The starting design is a 114-residue nanobody against an NlpC/P60 family protein from Selenomonadales. Its structures are computed rather than measured, as is every judgment of whether an edit helps or harms binding.

Target: MPAISDLVGKPFLDDAMGPDSYCCWGLAVEVFRRFGVCLPDYRAACASVASGIAEKGGEWVRCGGEMPVPALMLFTTAGICDHVGVYLGSEKFIHAHEMGGVTVVPTNHIFWKKRIEGYYRPGWLP

Starting nanobody: QVQLQESGGGLVQAGGSLRLSCAASGSVSSKAAMGWYRQAPGKQREFVAISKLGRTNYAGSVKGRFTISRDNAKNTVYLQMNSLEPEDTAVYYCNVLQHLTEYWGQGTQVTVSA

This is the structural model for those sequences.
Amino acid sequence: MPAISDLVGKPFLDDAMGPDSYCCWGLAVEVFRRFGVCLPDYRAACASVASGIAEKGGEWVRCGGEMPVPALMLFTTAGICDHVGVYLGSEKFIHAHEMGGVTVVPTNHIFWKKRIEGYYRPGWLP
Amino acid sequence: QVQLQESGGGLVQAGGSLRLSCAASGSVSSKAAMGWYRQAPGKQREFVAISKLGRTNYAGSVKGRFTISRDNAKNTVYLQMNSLEPEDTAVYYCNVLQHLTEYWGQGTQVTVSA
């Protein structure tokens, strides 16, 4: 696993793509980059990317079995897909959220567990 | 700390309309999710509608008949309920989710007579 510990504690900022602050999508882009994967430039506000991926599909493949590392995680609030994080394996994910900035969180966290819509891998890679 | 007050419930005949309002007191973020749930007697509370970041979602049973709208300047969310059916009879609860915390109103009764 590439080094990501320097990301933890960085603040959240809308539409931020790093290196000093991140939105949820900006953090996902940086984490995937560290794993050697370049994510698409959607040219959209960070808040819109999660719902765009959920609505369009296509480029991302929903995982049904053993989860790859990294995997993109989509989160919902009552069916509205509004947040992303990155699965790191070992029942943990990393994300940027306004209430804590960049943090690593267990997938069974009481608040986040029930909001996981699914896990996704890049469909443009083998 | 957020407190929620619903209004606009009542008795209406099938086919009629009601408009529910929920005013939030305290600081409510423009990014907060605001929505409506309902609970019929002897049943579990169920999702009705939600508004967040300019997007909306509805339970299938109310889609096309109910419309959620929101006034961020007034920290108020509305539920326009048209073509009401007896099956819509329930206590309707306002819900706000912000900063990882859910807030609930006391509920307002909607009764739809045949």
């Amino acid at each position: 696993m590439p080094a990501i510990s320097d990301l933890v504690g960085k603040p959240f900022l809308d539409d931020a793509m790093g290196p000093d602050s991140y939105c949820c999508w900006g953090l996902a882009v940086e984490v995937f980059r560290r794993f050697g994967v370049c994510l698409p430039d959607y040219r959209a506000a960070c808040a819109s990317v999660a719902s765009g991926i959920a609505e369009k599909g296509g480029e991302w493949v929903r995982c049904g079995g053993e989860m790859p590392v990294p995997a993109l995680m989509l989160f919902t609030t009552a069916g509205i897909c509004d947040h992303v994080g990155v699965y790191l394996g070992s029942e943990k994910f990393i994300h940027a959220h306004e209430m804590g900035g960049v943090t690593v969180v267990p997938t069974n966290h009481i608040f986040w567990k029930k909001r996981i819509e699914g896990y996704y891998r890049p469909g443009w890679l083998p | 700390q957020v407190q929620l007050q619903e209004s606009g419930g009542g008795l209406v005949q099938a086919g009629g309309s009601l408009r529910l309002s929920c005013a939030a007191s305290g600081s409510v973020s423009s990014k907060a999710a605001m929505g409506w749930y309902r609970q019929a007697p002897g049943k579990q509370r169920e999702f009705v509608a939600i508004s967040k970041l300019g997007r909306t979602n509805y339970a299938g049973s109310v889609k096309g008949r109910f419309t959620i709208s929101r006034d961020n300047a007034k920290n108020t969310v509305y539920l326009q309920m048209n073509s009401l059916e007896p099956e819509d009879t329930a206590v309707y609860y306002c819900n706000v989710l912000q900063h990882l915390t859910e807030y609930w109103g006391q509920g307002t009764q909607v009764t739809v007579s045949a």

Numbering runs sequentially along each chain, not by an antibody scheme. The nanobody's CDR1 loop faces target Asp14 and Glu98. CDR2 lies across target Thr77, Ala78, Ile80 and Asp82 and reaches the helical residues Ala47, Ser51 and Glu55. Framework Phe47 also rests on target Ala78, while CDR3 covers target His97, Met99, Phe111 and Trp112.

## Variant 1

The edits are Ile50Met and Ser51Trp, in CDR2. Ile50 sits against target Thr77, Ala78 and Ile80, while binder Ser51 only grazes Ile80. The predicted verdict is destabilizing for binding, so the starting design remains the current lead. Met50 loses Thr77 and the tryptophan gains nothing, suggesting that branched isoleucine fits this surface better.

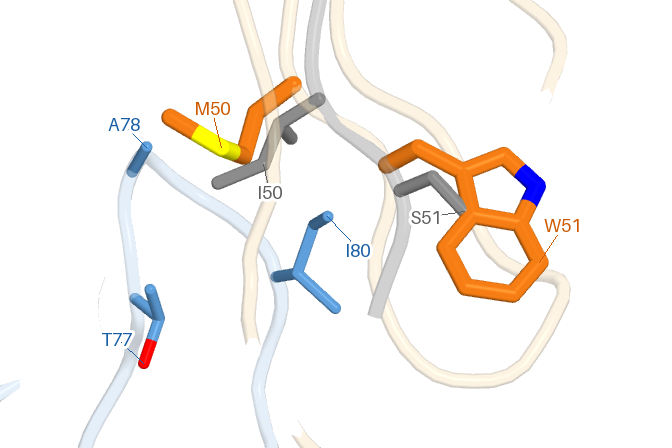
Ile50Met and Ser51Trp beside target Thr77, Ala78 and Ile80, with old side chains gray, new ones orange and target residues blue. In every panel, a dashed line is a polar contact in that particular model; some don't hold up in repeat predictions, and the text doesn't count them.

## Variant 2

Lys52Asn replaces CDR2's salt bridge to target Asp82, and Leu100Gln changes the CDR3 residue covering target His97, Met99, Phe111 and Trp112. Relative to the current lead, the pair greatly weakens the predicted association. No reliable pose emerges; the lost charge, the lost hydrophobic surface or both could be responsible.

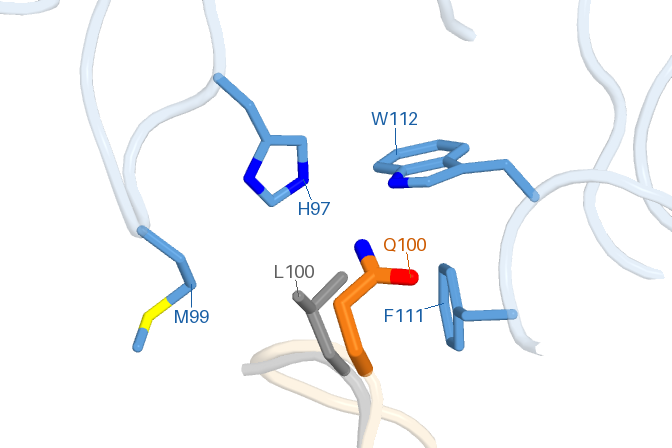
Leu100Gln overlaid on the earlier pose, near target His97, Met99, Phe111 and Trp112.

## Variant 3

Arg55His in CDR2 accompanies His99Gly in CDR3. Arg55 hydrogen-bonds to target Ser51, lies against Ile80 and pairs with Glu55; His99 touches target Met99. This variant is predicted to bind less strongly. His55 keeps only Ile80, plausibly because histidine is shorter and mostly uncharged. Gly99 makes little contact, and binder Leu100 loses target His97 and Met99.

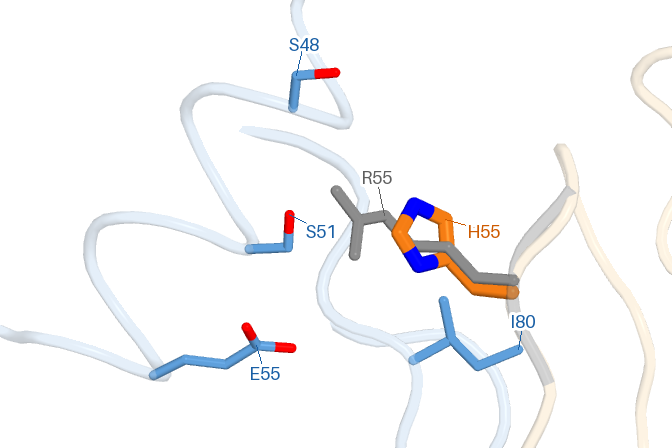
Arg55His with target Ser48, Ser51, Glu55 and Ile80.

## Variant 4

Lys31Arg changes the CDR1 residue bridging to target Asp14 and Glu98, while His99Gly removes the side chain on target Met99. The computed verdict is stabilizing for binding, and both edits enter the current lead. Arg31 keeps both salt bridges and adds packing against target Phe12, Asp14 and Glu98. Its broad guanidinium group may outweigh CDR3's reduced contact with target His97 and Met99, though neither edit is tested alone.

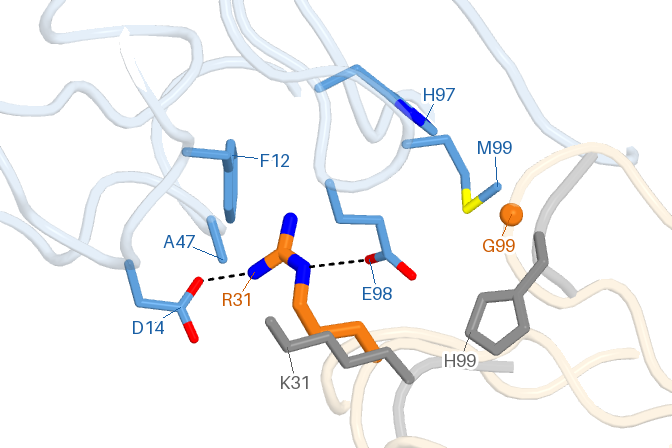
Lys31Arg and His99Gly with target Phe12, Asp14, His97, Glu98 and Met99.

## Variant 5

Arg31Lys restores lysine beside target Phe12, Asp14 and Glu98, and Leu53Lys changes CDR2's contact with target Ala47. Against the current lead, the modelled association weakens. Lys31 holds only Asp14, Lys53 leaves Ala47, and binder Arg55 loses its salt bridge. New links from binder Lys52 to target Thr77 and binder Glu102 to target Arg115 apparently cannot compensate.

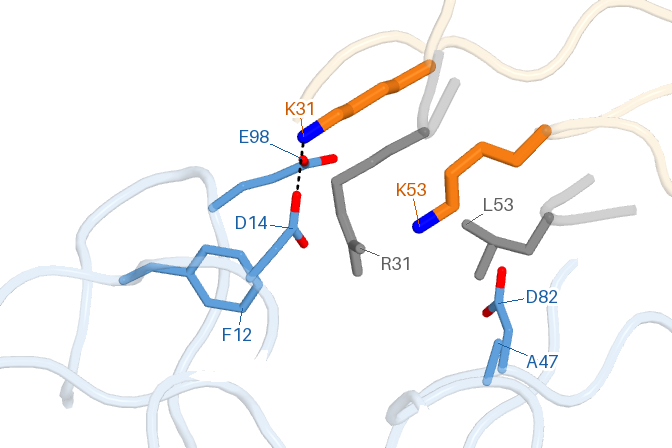
Arg31Lys and Leu53Lys with target Phe12, Asp14, Ala47, Asp82 and Glu98.

## Variant 6

Thr56Asp and Asn57Ser alter CDR2, where Thr56 brushes target Ile80 and Asn57 hydrogen-bonds to the backbone of target Ala78. The variant is expected to bind much less strongly. Ser57 keeps that bond and adds packing on Ile80, while Asp56 stays peripheral, so the contacts do not explain the drop.

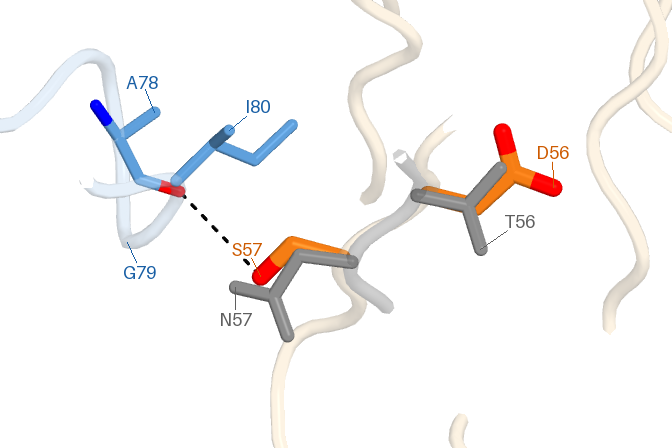
Thr56Asp and Asn57Ser with target Ala78, Gly79 and Ile80.

## Variant 7

Ser29Glu changes a CDR1 residue that skims target Glu98, and Lys52Asn replaces the partner of target Asp82. The predicted verdict is strongly destabilizing for binding. The nanobody cannot be placed with confidence, as in the earlier variant containing Asn52. That points toward the lost salt bridge, although Glu29 may also repel Glu98.

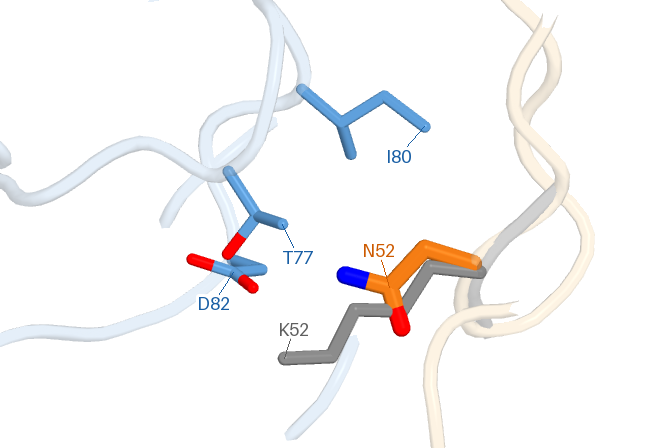
Lys52Asn overlaid on the earlier pose, near target Thr77, Ile80 and Asp82.

## Variant 8

Thr56Glu and Asn57Leu revisit the light touch on target Ile80 and the hydrogen bond to target Ala78. Compared with the current lead, the computed association is far weaker. The pose is uncertain. Leucine's side chain cannot hydrogen-bond, and an acid at position 56, shared with variant 6, may itself be unfavorable.

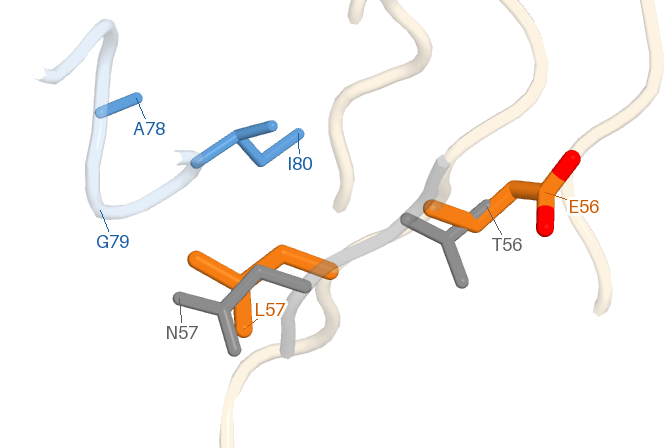
Thr56Glu and Asn57Leu with target Ala78, Gly79 and Ile80.

## Variant 9

Arg31Glu reverses the charge facing target Asp14 and Glu98, and Ile50Tyr enlarges the residue on target Thr77, Ala78 and Ile80. This variant is predicted to bind far less strongly. No dependable pose results. Repulsion between acids and crowding by the tyrosine ring are both plausible causes.

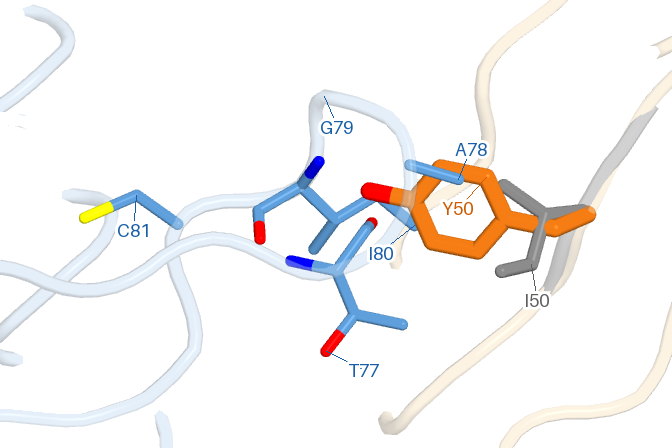
Ile50Tyr overlaid on the earlier pose, near target Thr77 through Cys81.

## Variant 10

Leu53Phe changes the residue on target Ala47, and Glu102Asp shortens a CDR3 residue with no lasting target contact. The modelled verdict is stabilizing for binding, and both edits join the current lead. Phe53 reaches target Asp82 as well as Ala47, and binder Leu100 regains target Met99. Asp102 still has no steady partner, so the larger ring seems the likelier contributor, though it is not tested alone.

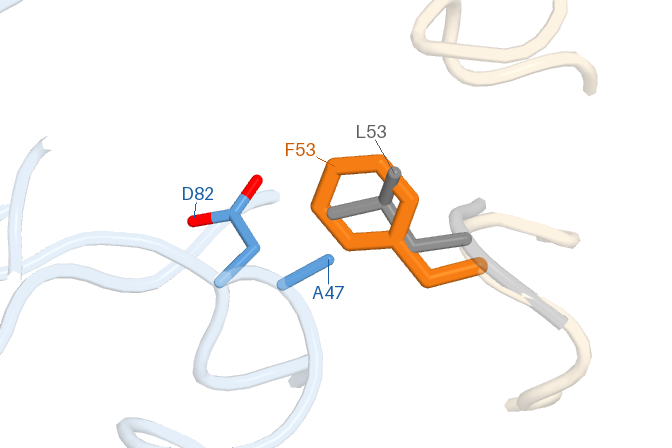
Leu53Phe with target Ala47 and Asp82.

## Variant 11

Phe53Leu removes the ring from target Ala47 and Asp82, while Asp102Gly removes a side chain with no steady target partner. Relative to the current lead, the predicted association weakens sharply. No convincing pose remains. Because the previous lead held its pose with Leu53, suspicion falls on Gly102, which may make CDR3 too flexible.

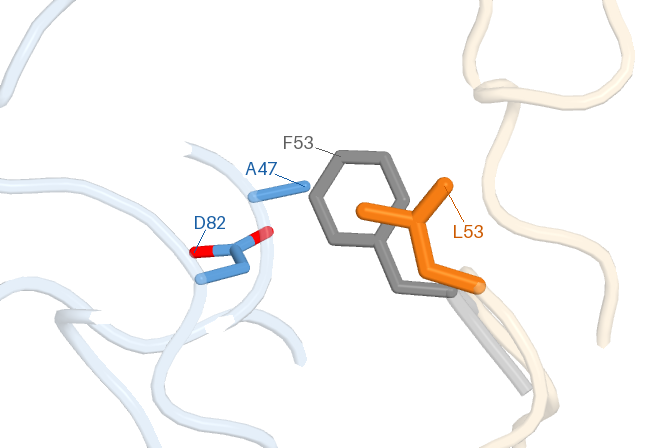
Phe53Leu overlaid on the earlier pose, near target Ala47 and Asp82.

## Variant 12

Phe53Leu now comes with Arg55Glu. Phe53 rests on target Ala47 and Asp82, and Arg55 engages target Ser51, Glu55 and Ile80. The variant is expected to bind much more weakly. Leu53 hardly reaches Ala47, and binder Leu100 loses target Met99. The new glutamate retains only Ile80 and probably repels the target's Glu55.

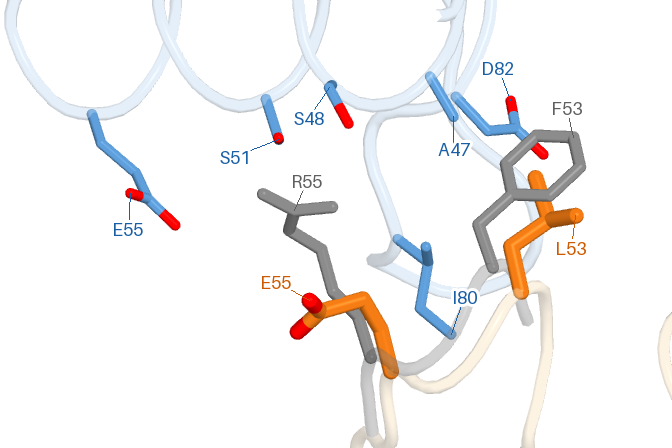
Phe53Leu and Arg55Glu with target Ala47, Ser51, Glu55, Ile80 and Asp82.

## Variant 13

Lys52Met and Thr56Leu put hydrophobic residues in place of the lysine paired with target Asp82 and the threonine grazing target Ile80. The computed verdict is strongly destabilizing for binding. Met52 lies against target Thr77 and Asp82, Leu56 remains marginal, and binder Arg31 loses target Phe12. Packing at position 52 seems a poor substitute for charge.

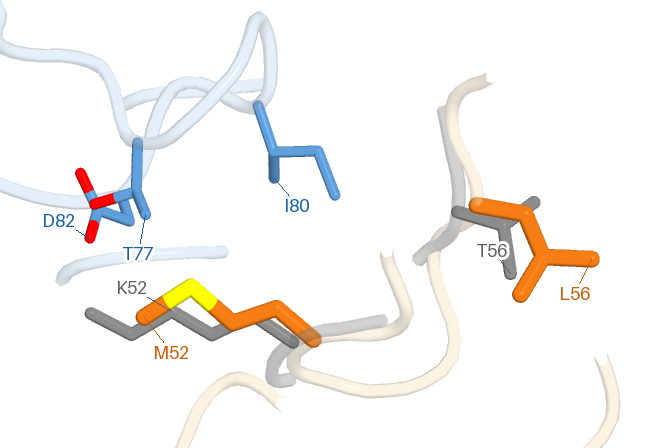
Lys52Met and Thr56Leu with target Thr77, Ile80 and Asp82.

## Variant 14

Phe53Trp enlarges the ring on target Ala47 and Asp82, and Leu97Ile reshapes a CDR3 contact with target Phe111. Against the current lead, the modelled association weakens greatly. Ile97 keeps Phe111, but Trp53 leaves both partners, and binder Arg31, Arg55 and Leu100 each lose some packing. Tryptophan may be too bulky, and new salt bridges from binder Asp102 to target Lys114 and Arg115 do not rescue the variant.

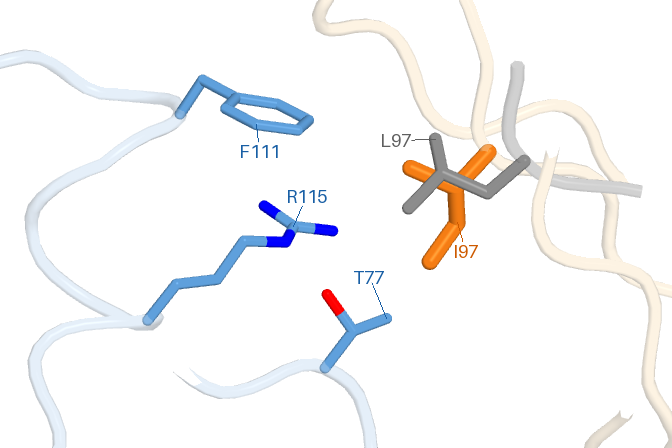
Leu97Ile with target Thr77, Phe111 and Arg115.

## Variant 15

Arg31Gly removes the side chain meeting target Phe12, Asp14 and Glu98, and Leu100Val shortens the one on target Met99, Phe111 and Trp112. This variant is predicted to bind far less strongly. Gly31 makes neither salt bridge and Val100 misses Met99, suggesting that both positions need reach.

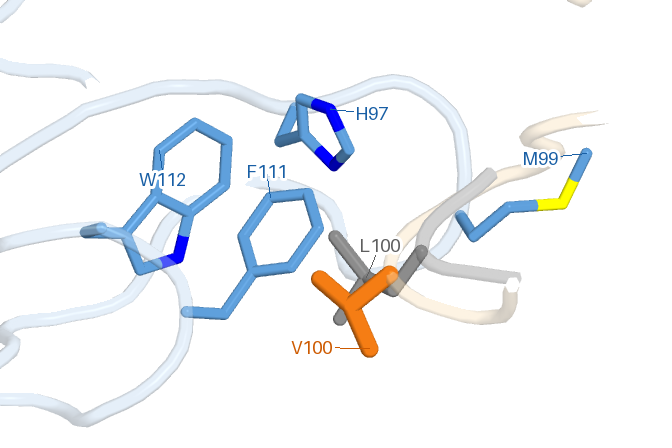
Leu100Val with target His97, Met99, Phe111 and Trp112.

## Variant 16

Ser51Gly trims a binder residue that brushes target Ile80, and Arg55His replaces the link to target Ser51 and Glu55. The predicted verdict is strongly destabilizing for binding. His55 again keeps only Ile80, so the missing polar contacts are a likely cause; glycine may also loosen CDR2.

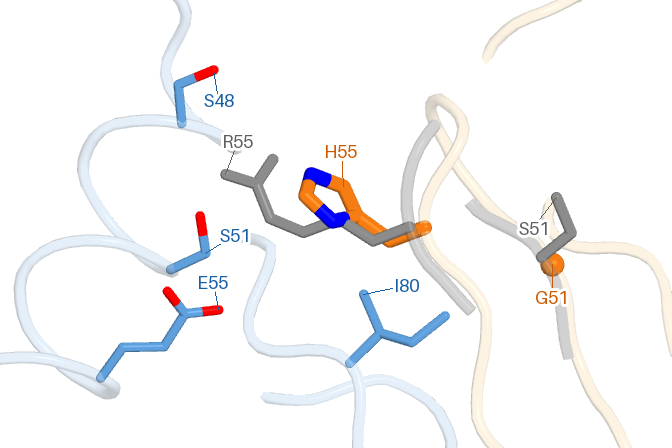
Ser51Gly and Arg55His with target Ser48, Ser51, Glu55 and Ile80.

## Variant 17

Arg31Tyr replaces the partner of target Asp14 and Glu98, and Gly99Asn adds a side chain where glycine skims target Met99 and its neighbors. Relative to the current lead, the computed association is much weaker. Tyr31 covers target Phe12, Asp14 and Glu98 and hydrogen-bonds to Asp14, while Asn99 meets Met99. Both salt bridges are gone, however, which suggests that charge matters more here than coverage.

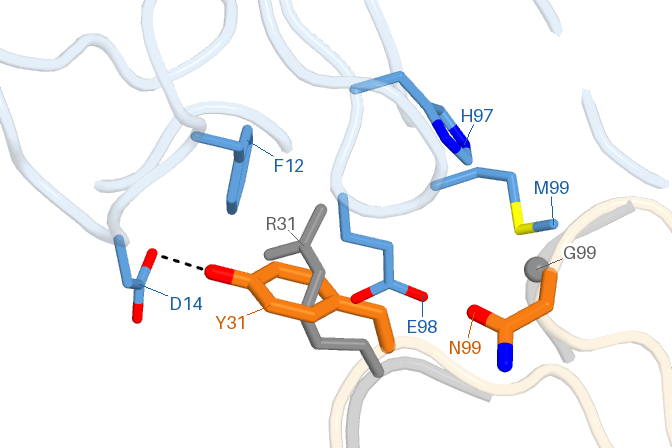
Arg31Tyr and Gly99Asn with target Phe12, Asp14, His97, Glu98 and Met99.

## What the predictions favor

The best design is variant 10, carrying Lys31Arg, Leu53Phe, His99Gly and Glu102Asp. It has a confidently modelled interface and is predicted to bind far better than the start.

Final nanobody: QVQLQESGGGLVQAGGSLRLSCAASGSVSSRAAMGWYRQAPGKQREFVAISKFGRTNYAGSVKGRFTISRDNAKNTVYLQMNSLEPEDTAVYYCNVLQGLTDYWGQGTQVTVSA

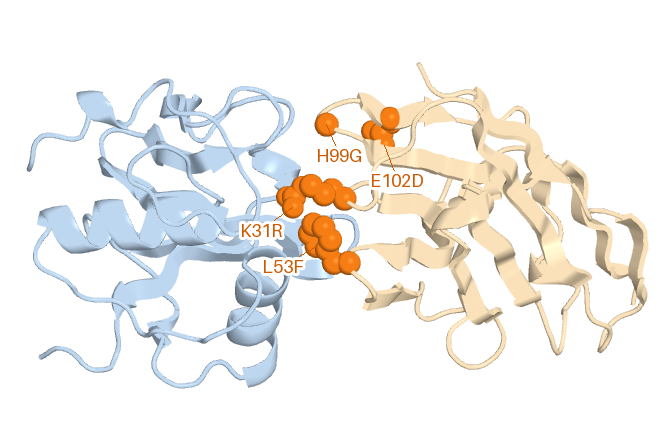
The final complex, with the target pale blue, the binder pale orange and side chains that differ from the start as orange spheres.

The predictions favor positive charges facing the target's acids: Arg31 for Asp14 and Glu98, Lys52 for Asp82, and Arg55 for Glu55. Every variant that removes one of these charges fares worse, although each also carries a second edit.

They also favor hydrophobic side chains of the appropriate size: Ile50 on target Thr77, Ala78 and Ile80, Phe53 on target Ala47, Leu97 on target Phe111, and Leu100 across target Met99, Phe111 and Trp112. Binder Phe47 and Asn57 hold target Ala78 by packing and a backbone hydrogen bond, while binder position 99 can do without a side chain.

With the same caution about paired edits, the predictions argue against larger residues at binder position 50, lysine or tryptophan at 53, acids at 56, a shorter or polar residue at 100, and glycine at 102.